# Mutational analysis of a minibinder against a ribbon-helix-helix antitoxin

The target is a ribbon-helix-helix domain protein from Peptoniphilaceae, the antitoxin component of a toxin-antitoxin system.

Target sequence: MDKEKTIDIIAKDMSISKEDAQRMYENIGSFSDILKKAVVGYFNGERKNYSYKGVSIKDIMEKENASYLNAIFSMDLLMKNPEILQFYDKFTFKKDRVIGKND

Starting binder sequence: GPVKLVGGLLTRASQIIQLALFMSPEAAERFMDAVEENLVEALSDLSEEDAREVIELWKRLVRRSDLSPEVKEAVIRGLDKVLREAIRRIRRR

A model of the two together, with the target as the first chain:
């Protein structure tokens, strides 16, 4: 998958400018190996539900009302700042709690 | 025109940090001005207490990021401005 197509997909999926998608594309290089695999899989049509300390990509998608790709970037932030885990439910869903039908 | 961040509160924090990684302090200040309305709207449905807690969480994340000290200061100043505006709206409701 070439760089320009990847940037266009990031811009569309994340609803940001192409210039901002370029900046986010450059940041993917700092991701953990698992999140790099998630990004590669995403562009190959995969949606693996990777987890970090009990929080999965799908958990973030539901709690943050985020796309799969948004959730990957959010999980990178979470993995780089693990102390967030103790506050995650408190801040993310205080007012907009959604009771999932699958759970 | 205003810059539109998307997603929930954690996702917006990650977008701010990731986009600011490649900015000068002056660009970061302009960026925070451009996203101010988006962030104020996100906070305006919260209680005053919750808005303060979210801003303190975002500031902690910014301080721990790989941003330069000057960019961190620009972003934190923007977050303080967002909180002041959000509280003004919350109190008017």
């Amino acid at each position: 998958m070439d760089k320009e197509k990847t940037i266009d997909i990031i811009a569309k999926d994340m609803s940001i400018s192409k210039e901002d998608a370029q900046r986010m594309y450059e940041n993917i290089g700092s991701f953990s190996d698992i999140l790099k695999k998630a990004v590669v899989g995403y562009f190959n049509g995969e949606r693996k539900n990777y987890s970090y300390k009990g929080v999965s990509i799908k958990d973030i998608m539901e709690k943050e009302n985020a796309s799969y790709l948004n959730a990957i970037f959010s999980m990178d932030l979470l993995m780089k700042n693990p102390e967030i885990l103790q506050f995650y439910d408190k801040f993310t869903f205080k007012k907009d709690r959604v009771i999932g039908k699958n759970d | 025109g205003p810059v539109k961040l998307v997603g929930g509160l954690l996702t917006r924090a990650s977008q701010i940090i990731q986009l600011a990684l490649f900015m000068s302090p002056e660009a970061a200040e302009r960026f925070m001005d451009a996203v101010e309305e988006n962030l104020v709207e996100a906070l305006s449905d919260l209680s005053e207490e919750d808005a303060r807690e979210v801003i303190e969480l975002w500031k902690r994340l910014v301080r721990r990021s790989d941003l330069s000290p000057e960019v961190k200061e620009a972003v934190i100043r923007g977050l303080d401005k967002v909180l002041r505006e959000a509280i003004r709206r919350i109190r008017r409701r």

All structures and binding effects described here are computed predictions, which experiments might not reproduce.

## 1. Candidate L10I/E53D

In the model's view, L10I/E53D is neutral for binding, so the starting binder remains the working design. Isoleucine keeps the backbone hydrogen bond to target E64 and the contacts with S74 and Y88, trading target L77 for I84. Binder D53, shorter but still acidic, preserves the salt bridge to target K90.

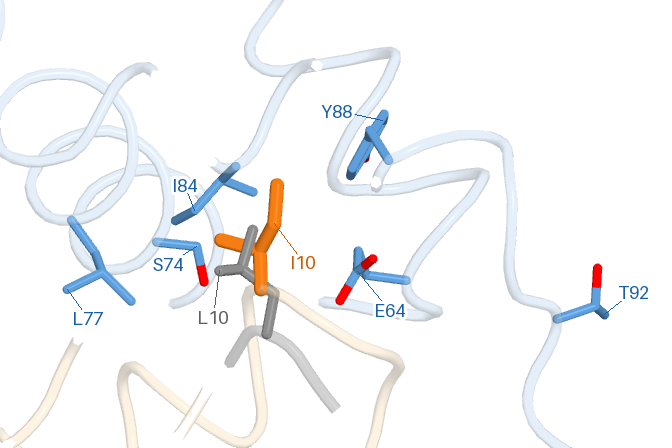
L10I among target E64, S74, L77, I84 and Y88, with the old side chain gray, the new one orange and target residues blue. Here and below, any dashes link polar atoms that lie close in one sampled model; the description keeps to bonds found in a majority of the models.

## 2. Candidate V54F/L61H

The binder bearing V54F/L61H is predicted to fall far below the working design. In binder helix 3, V54 originally grazes target F91, while L61 rests against target N81 and I84. The candidate cannot be placed reliably, so crowding by phenylalanine and poorer packing by polar histidine remain conjectures.

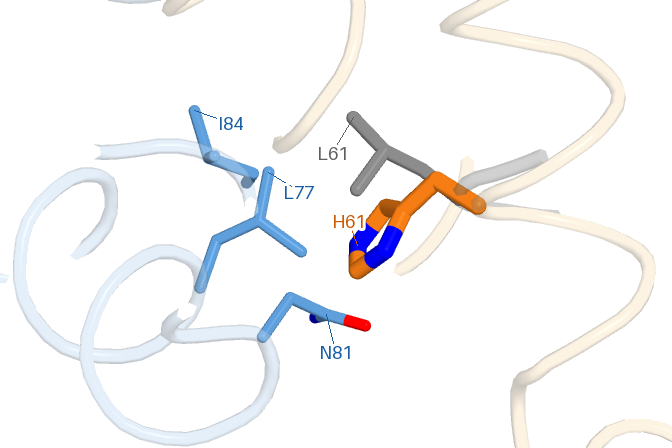
L61H laid onto the earlier pose, beside target L77, N81 and I84.

## 3. Candidate D50E/V54L

The computed effect of D50E/V54L is to leave affinity about unchanged, and neither mutation is kept. Both longer side chains reach target F91, but binder position 50 gives up its salt bridge to target K94.

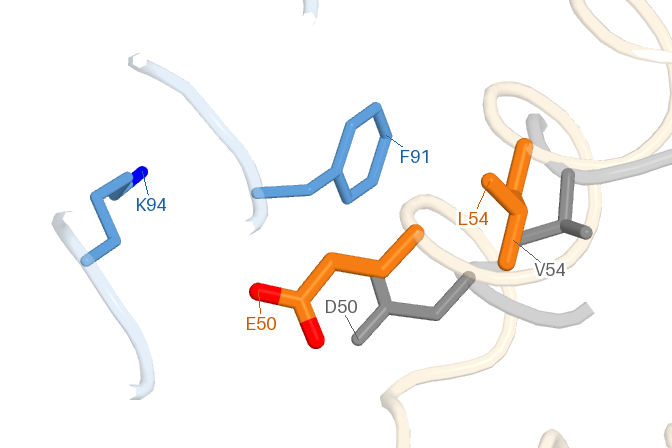
D50E/V54L with target F91 and K94.

## 4. Candidate D50E

As modelled, D50E alone makes little difference to binding and is set aside. Glutamate again loses the salt bridge, and only brushes target F91, K94 and K95. That bridge therefore seems dispensable, and comparison with candidate 3 suggests that V54L adds little.

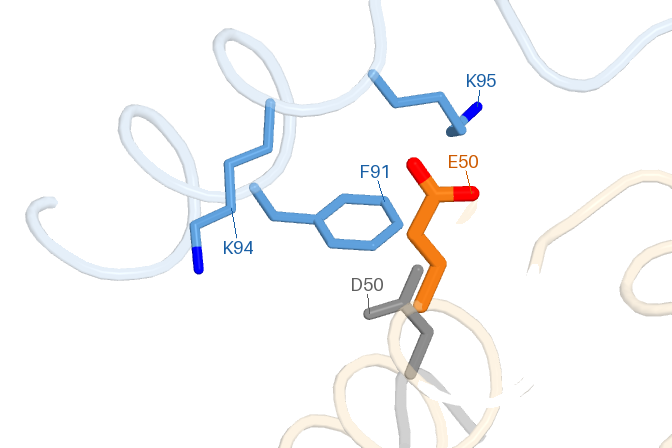
D50E near target F91, K94 and K95.

## 5. Candidate L9F

The binder bearing L9F is predicted to outperform the working design and replaces it. At the start of helix 1, phenylalanine retains leucine's backbone hydrogen bond to target E64 and its contact with F91. An aromatic ring may fit this aromatic neighbour better. Binder L10, L19 and L46 also gain contacts with target L78, I16 and F93, respectively.

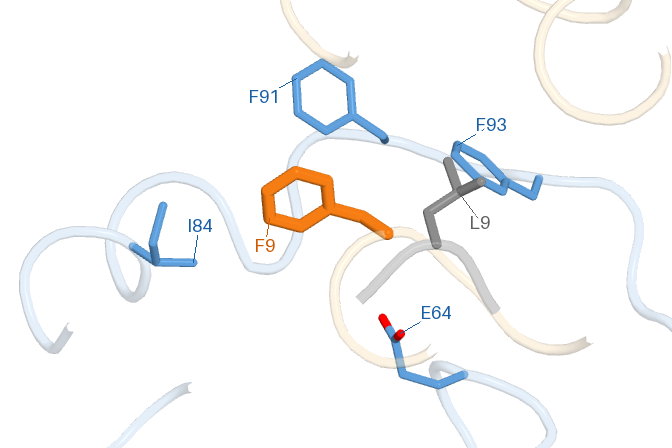
L9F with target E64, I84, F91 and F93.

## 6. Candidate L10K/R64F

L10K/R64F sharply lowers predicted affinity, and no dependable binding arrangement emerges. Binder L10 normally sits among target S74, L77, L78 and Y88, a largely hydrophobic site likely to resist a charge. Phenylalanine, in turn, cannot reproduce binder R64's hydrogen bond to target N81 or salt bridge to E83. Either mutation could be responsible.

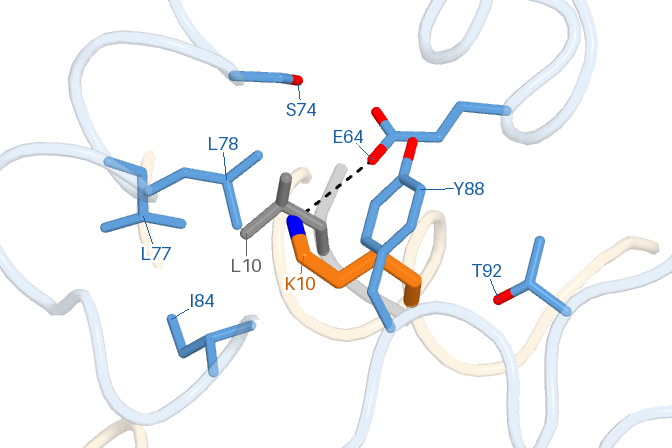
L10K among target E64, S74, L77, L78 and Y88.

## 7. Candidate G7Q/A42G

By the model's account, G7Q/A42G is a large loss for binding. Glutamine, in the loop before helix 1, presses against target E64, which glycine only skimmed. In helix 2, binder position 42 loses its methyl group and its contact with target F93. The binder shifts, breaking the backbone-to-backbone hydrogen bond from its G8 to target E64 and detaching its R12 from target F93 and D96.

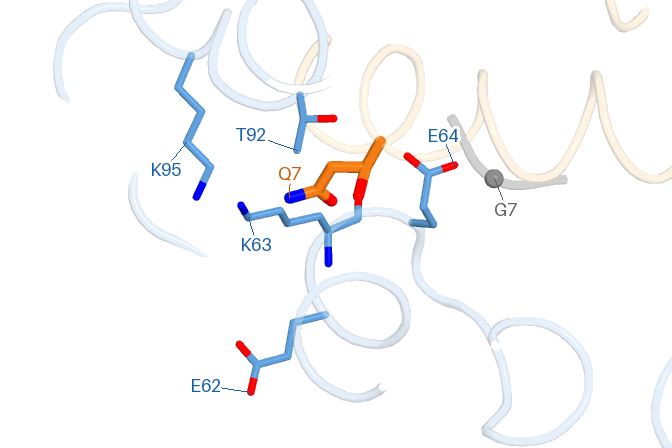
G7Q near target E62, K63 and E64, with the old binder laid onto the new pose.

## 8. Candidate R12K/S14A

With R12K/S14A, both in helix 1, the binder is expected to underperform the working design. Lysine keeps the charge but loses arginine's packing against target F93 and salt bridge to D96. Alanine touches target F73 but lacks the hydroxyl that bonded to its backbone. The binder also shifts, and its A42 and L46 leave target F93.

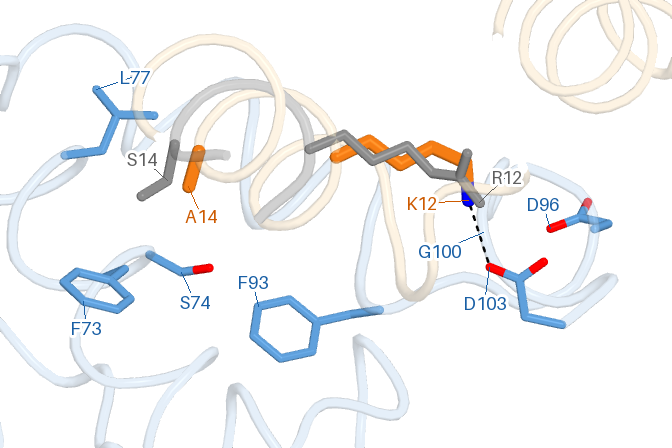
R12K/S14A with target F73, L77, F93, D96 and G100.

## 9. Candidate G8V

The effect of G8V is a steep fall in computed affinity. Valine retains a backbone hydrogen bond to target E64 but loses the pairing between the two main chains. Binder R12 separates from target F93 and D96, and binder L46 from target F93. Glycine probably permits a loop geometry that branched valine cannot easily adopt.

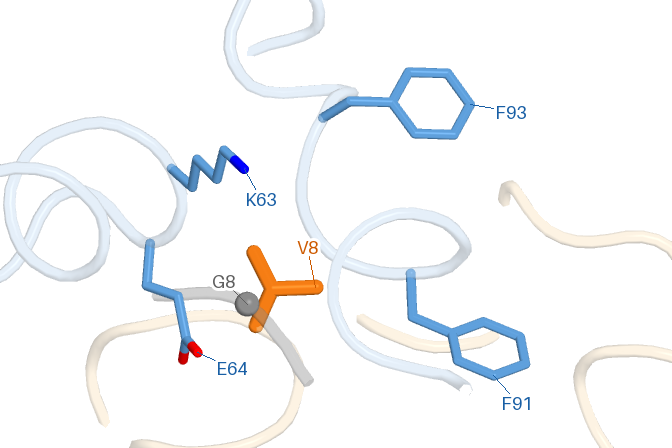
G8V beside target K63, E64, F91 and F93.

## 10. Candidate Q18F/L19F

On the predictions, Q18F/L19F is a loss for binding. In helix 1, binder F18 still contacts target M24 and F73 but cannot make glutamine's hydrogen bond to N27. Binder F19 keeps target I16 and loses D20, while binder S14 loses its bond to target F73. The added hydrophobic bulk apparently fails to repay these polar interactions.

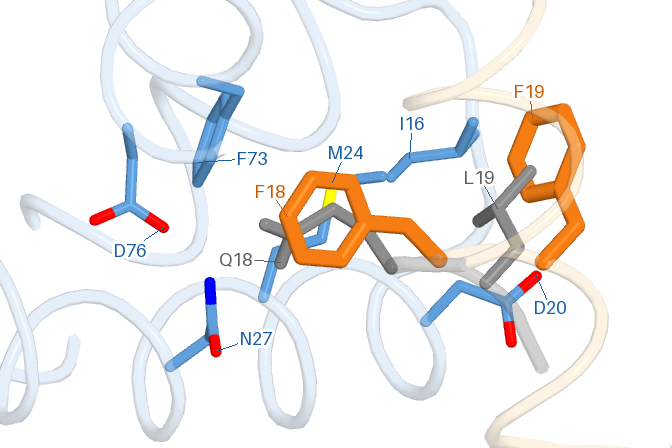
Q18F/L19F with target I16, D20, M24, N27 and F73.

## 11. Candidate Q18F/L43R

The binder carrying Q18F/L43R is predicted to perform far worse than the working design. Again, the hydrogen bonds to target N27 and F73 disappear. Binder position 43 swaps a glancing contact with target F93 for one with D96, without forming a salt bridge, and binder R12 leaves target F93. Q18F is suspect in both losses but is not tested alone.

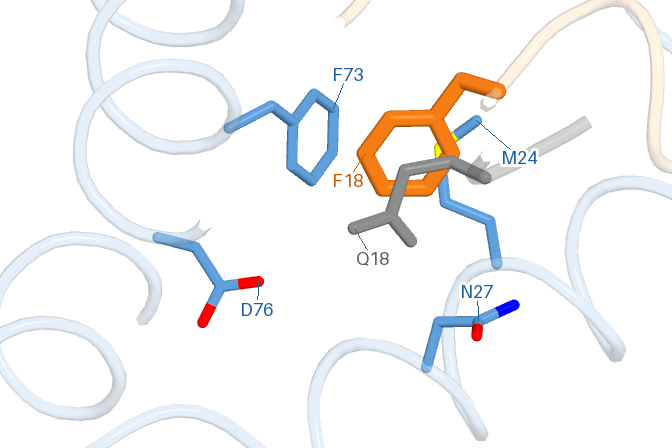
Q18F with target M24, N27, F73 and D76.

## 12. Candidate Q18N/D45N

Q18N/D45N raises predicted affinity, and both mutations enter the working design. The shorter amide at binder position 18 gives up target F73 but keeps the contact with M24 and the hydrogen bond to N27. Binder L19 now also meets target M24. Binder loop residue 45 loses its charge yet stays against target K94. These contacts do not clearly explain the gain.

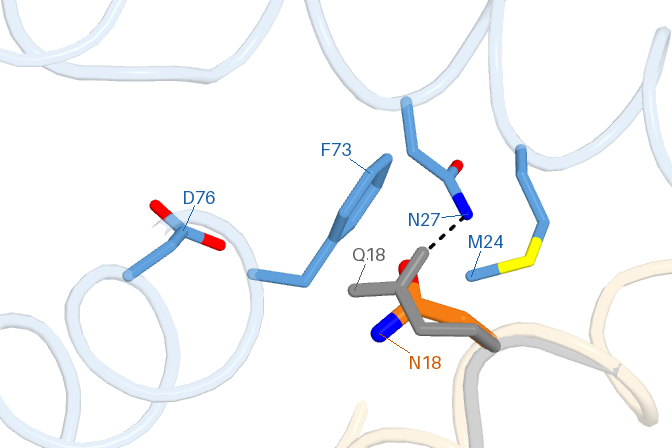
Q18N with target M24, N27, F73 and D76.

## 13. Candidate L43M/R60F

As the model sees it, L43M/R60F is a gain for binding, and the pair is carried forward. Methionine preserves leucine's contact with target F93. In helix 3, binder R60 scarcely reaches target E83, whereas phenylalanine lies against both E83 and I84. Binder F9 also gains target F93. Broader nonpolar packing is a plausible cause, although neither mutation is isolated.

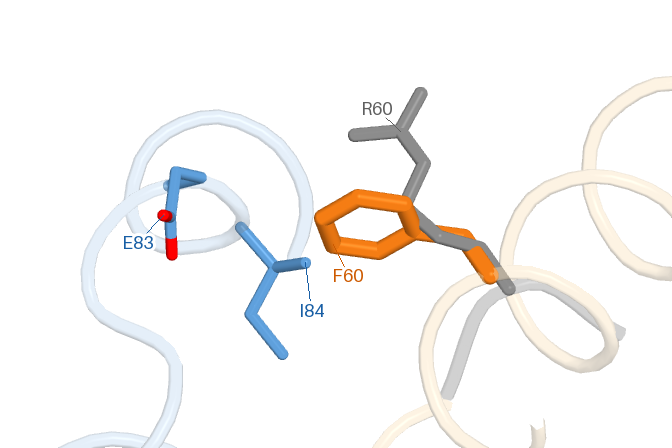
R60F beside target E83 and I84.

## 14. Candidate G8F/L57V

The G8F/L57V binder falls short of the working design in modelled binding. Binder F8 reaches target F91, but the backbone bonds from binder positions 8 and 9 to target E64 vanish. The smaller binder V57 keeps target F87 and exchanges F91 for I84. Given G8V, disruption of the loop seems a likely contributor.

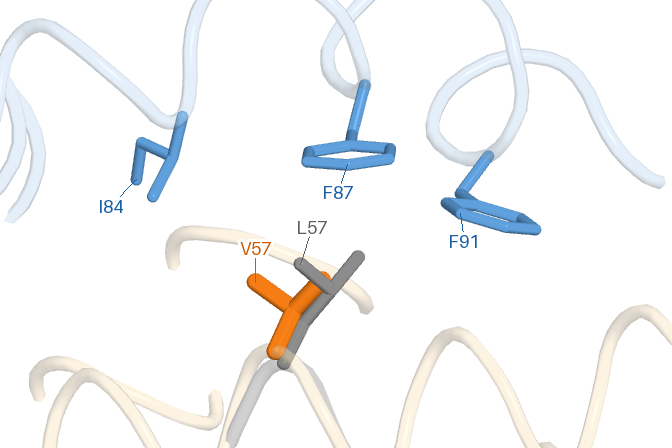
L57V with target I84, F87 and F91.

## 15. Candidate F9V/L19W

F9V/L19W greatly reduces expected affinity. Binder F9 now spans target F87, Y88, F91 and F93, whereas valine reaches only F91 and F93. Tryptophan at binder position 19 abandons target D20 and M24 for I16. An underfilled aromatic site, excess bulk at position 19, or both may be the cause.

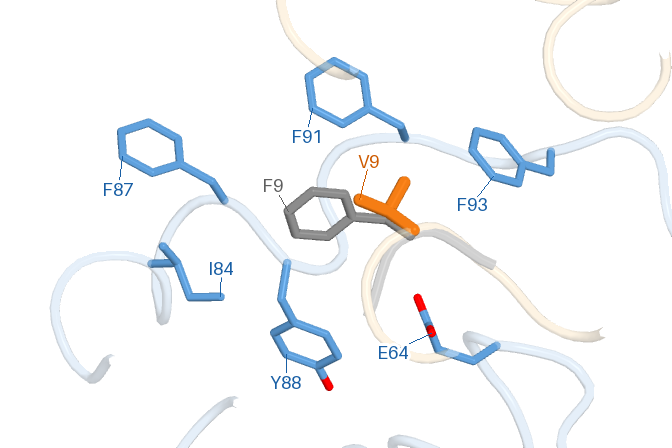
F9V among target E64, F87, Y88, F91 and F93.

## 16. Candidate N45G

Judged by the prediction, N45G is neutral for binding, and it is not adopted. The loop glycine retains little contact with target K94, though a new hydrogen bond from binder S44 to that lysine may compensate. Binder G8 also loses its main-chain pairing with target E64, so losing that bond alone probably cannot explain the G8V result.

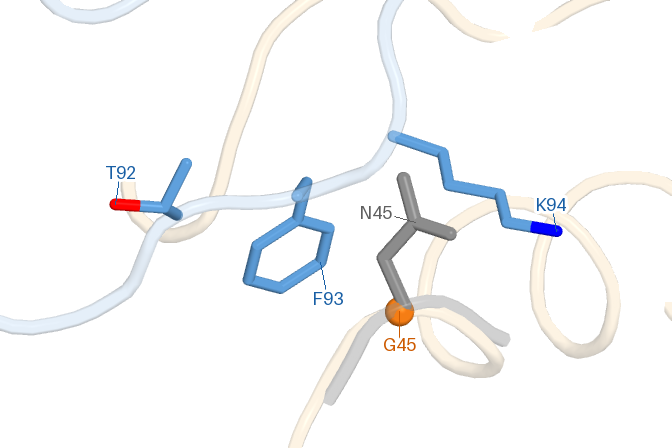
N45G near target T92, F93 and K94.

## The final design and the target's preferences

The best design carries L9F/Q18N/L43M/D45N/R60F and is predicted to bind far better than the starting binder, through a confidently modelled interface.

Final sequence: GPVKLVGGFLTRASQIINLALFMSPEAAERFMDAVEENLVEAMSNLSEEDAREVIELWKFLVRRSDLSPEVKEAVIRGLDKVLREAIRRIRRR

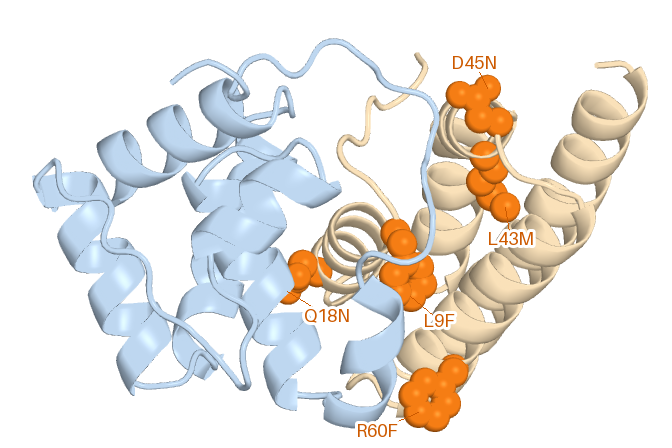
The final complex, with the target pale blue, the binder pale orange and side chains that differ from the start as orange spheres.

The predictions favor a binder that presents the backbone of residues 8 to 11 to target E64, with glycine at position 8. Binder position 9 is best served by an aromatic ring among target F87, Y88, F91 and F93, and position 10 by leucine or isoleucine near target S74. Nonpolar binder residues M43, L46, V54, L57 and W58 extend the cover of the aromatic patch, while binder F60 and L61 meet target I84.

The favored designs also keep specific polar partners: binder T11 with target E64 and S74, binder R12 with target D96, binder S14 with the backbone of target F73, and an amide at binder position 18 with target N27. Binder R64 pairs with target E83, and either acid serves at binder positions 50 and 53.

The clearest change to avoid is a bulky replacement for binder G8. On the weaker evidence of paired mutations, the predictions also disfavor a small side chain at binder position 9, positive charge at 10 or 43, large aromatics at 18, 19 or 54, and the combinations G7Q/A42G and R12K/S14A.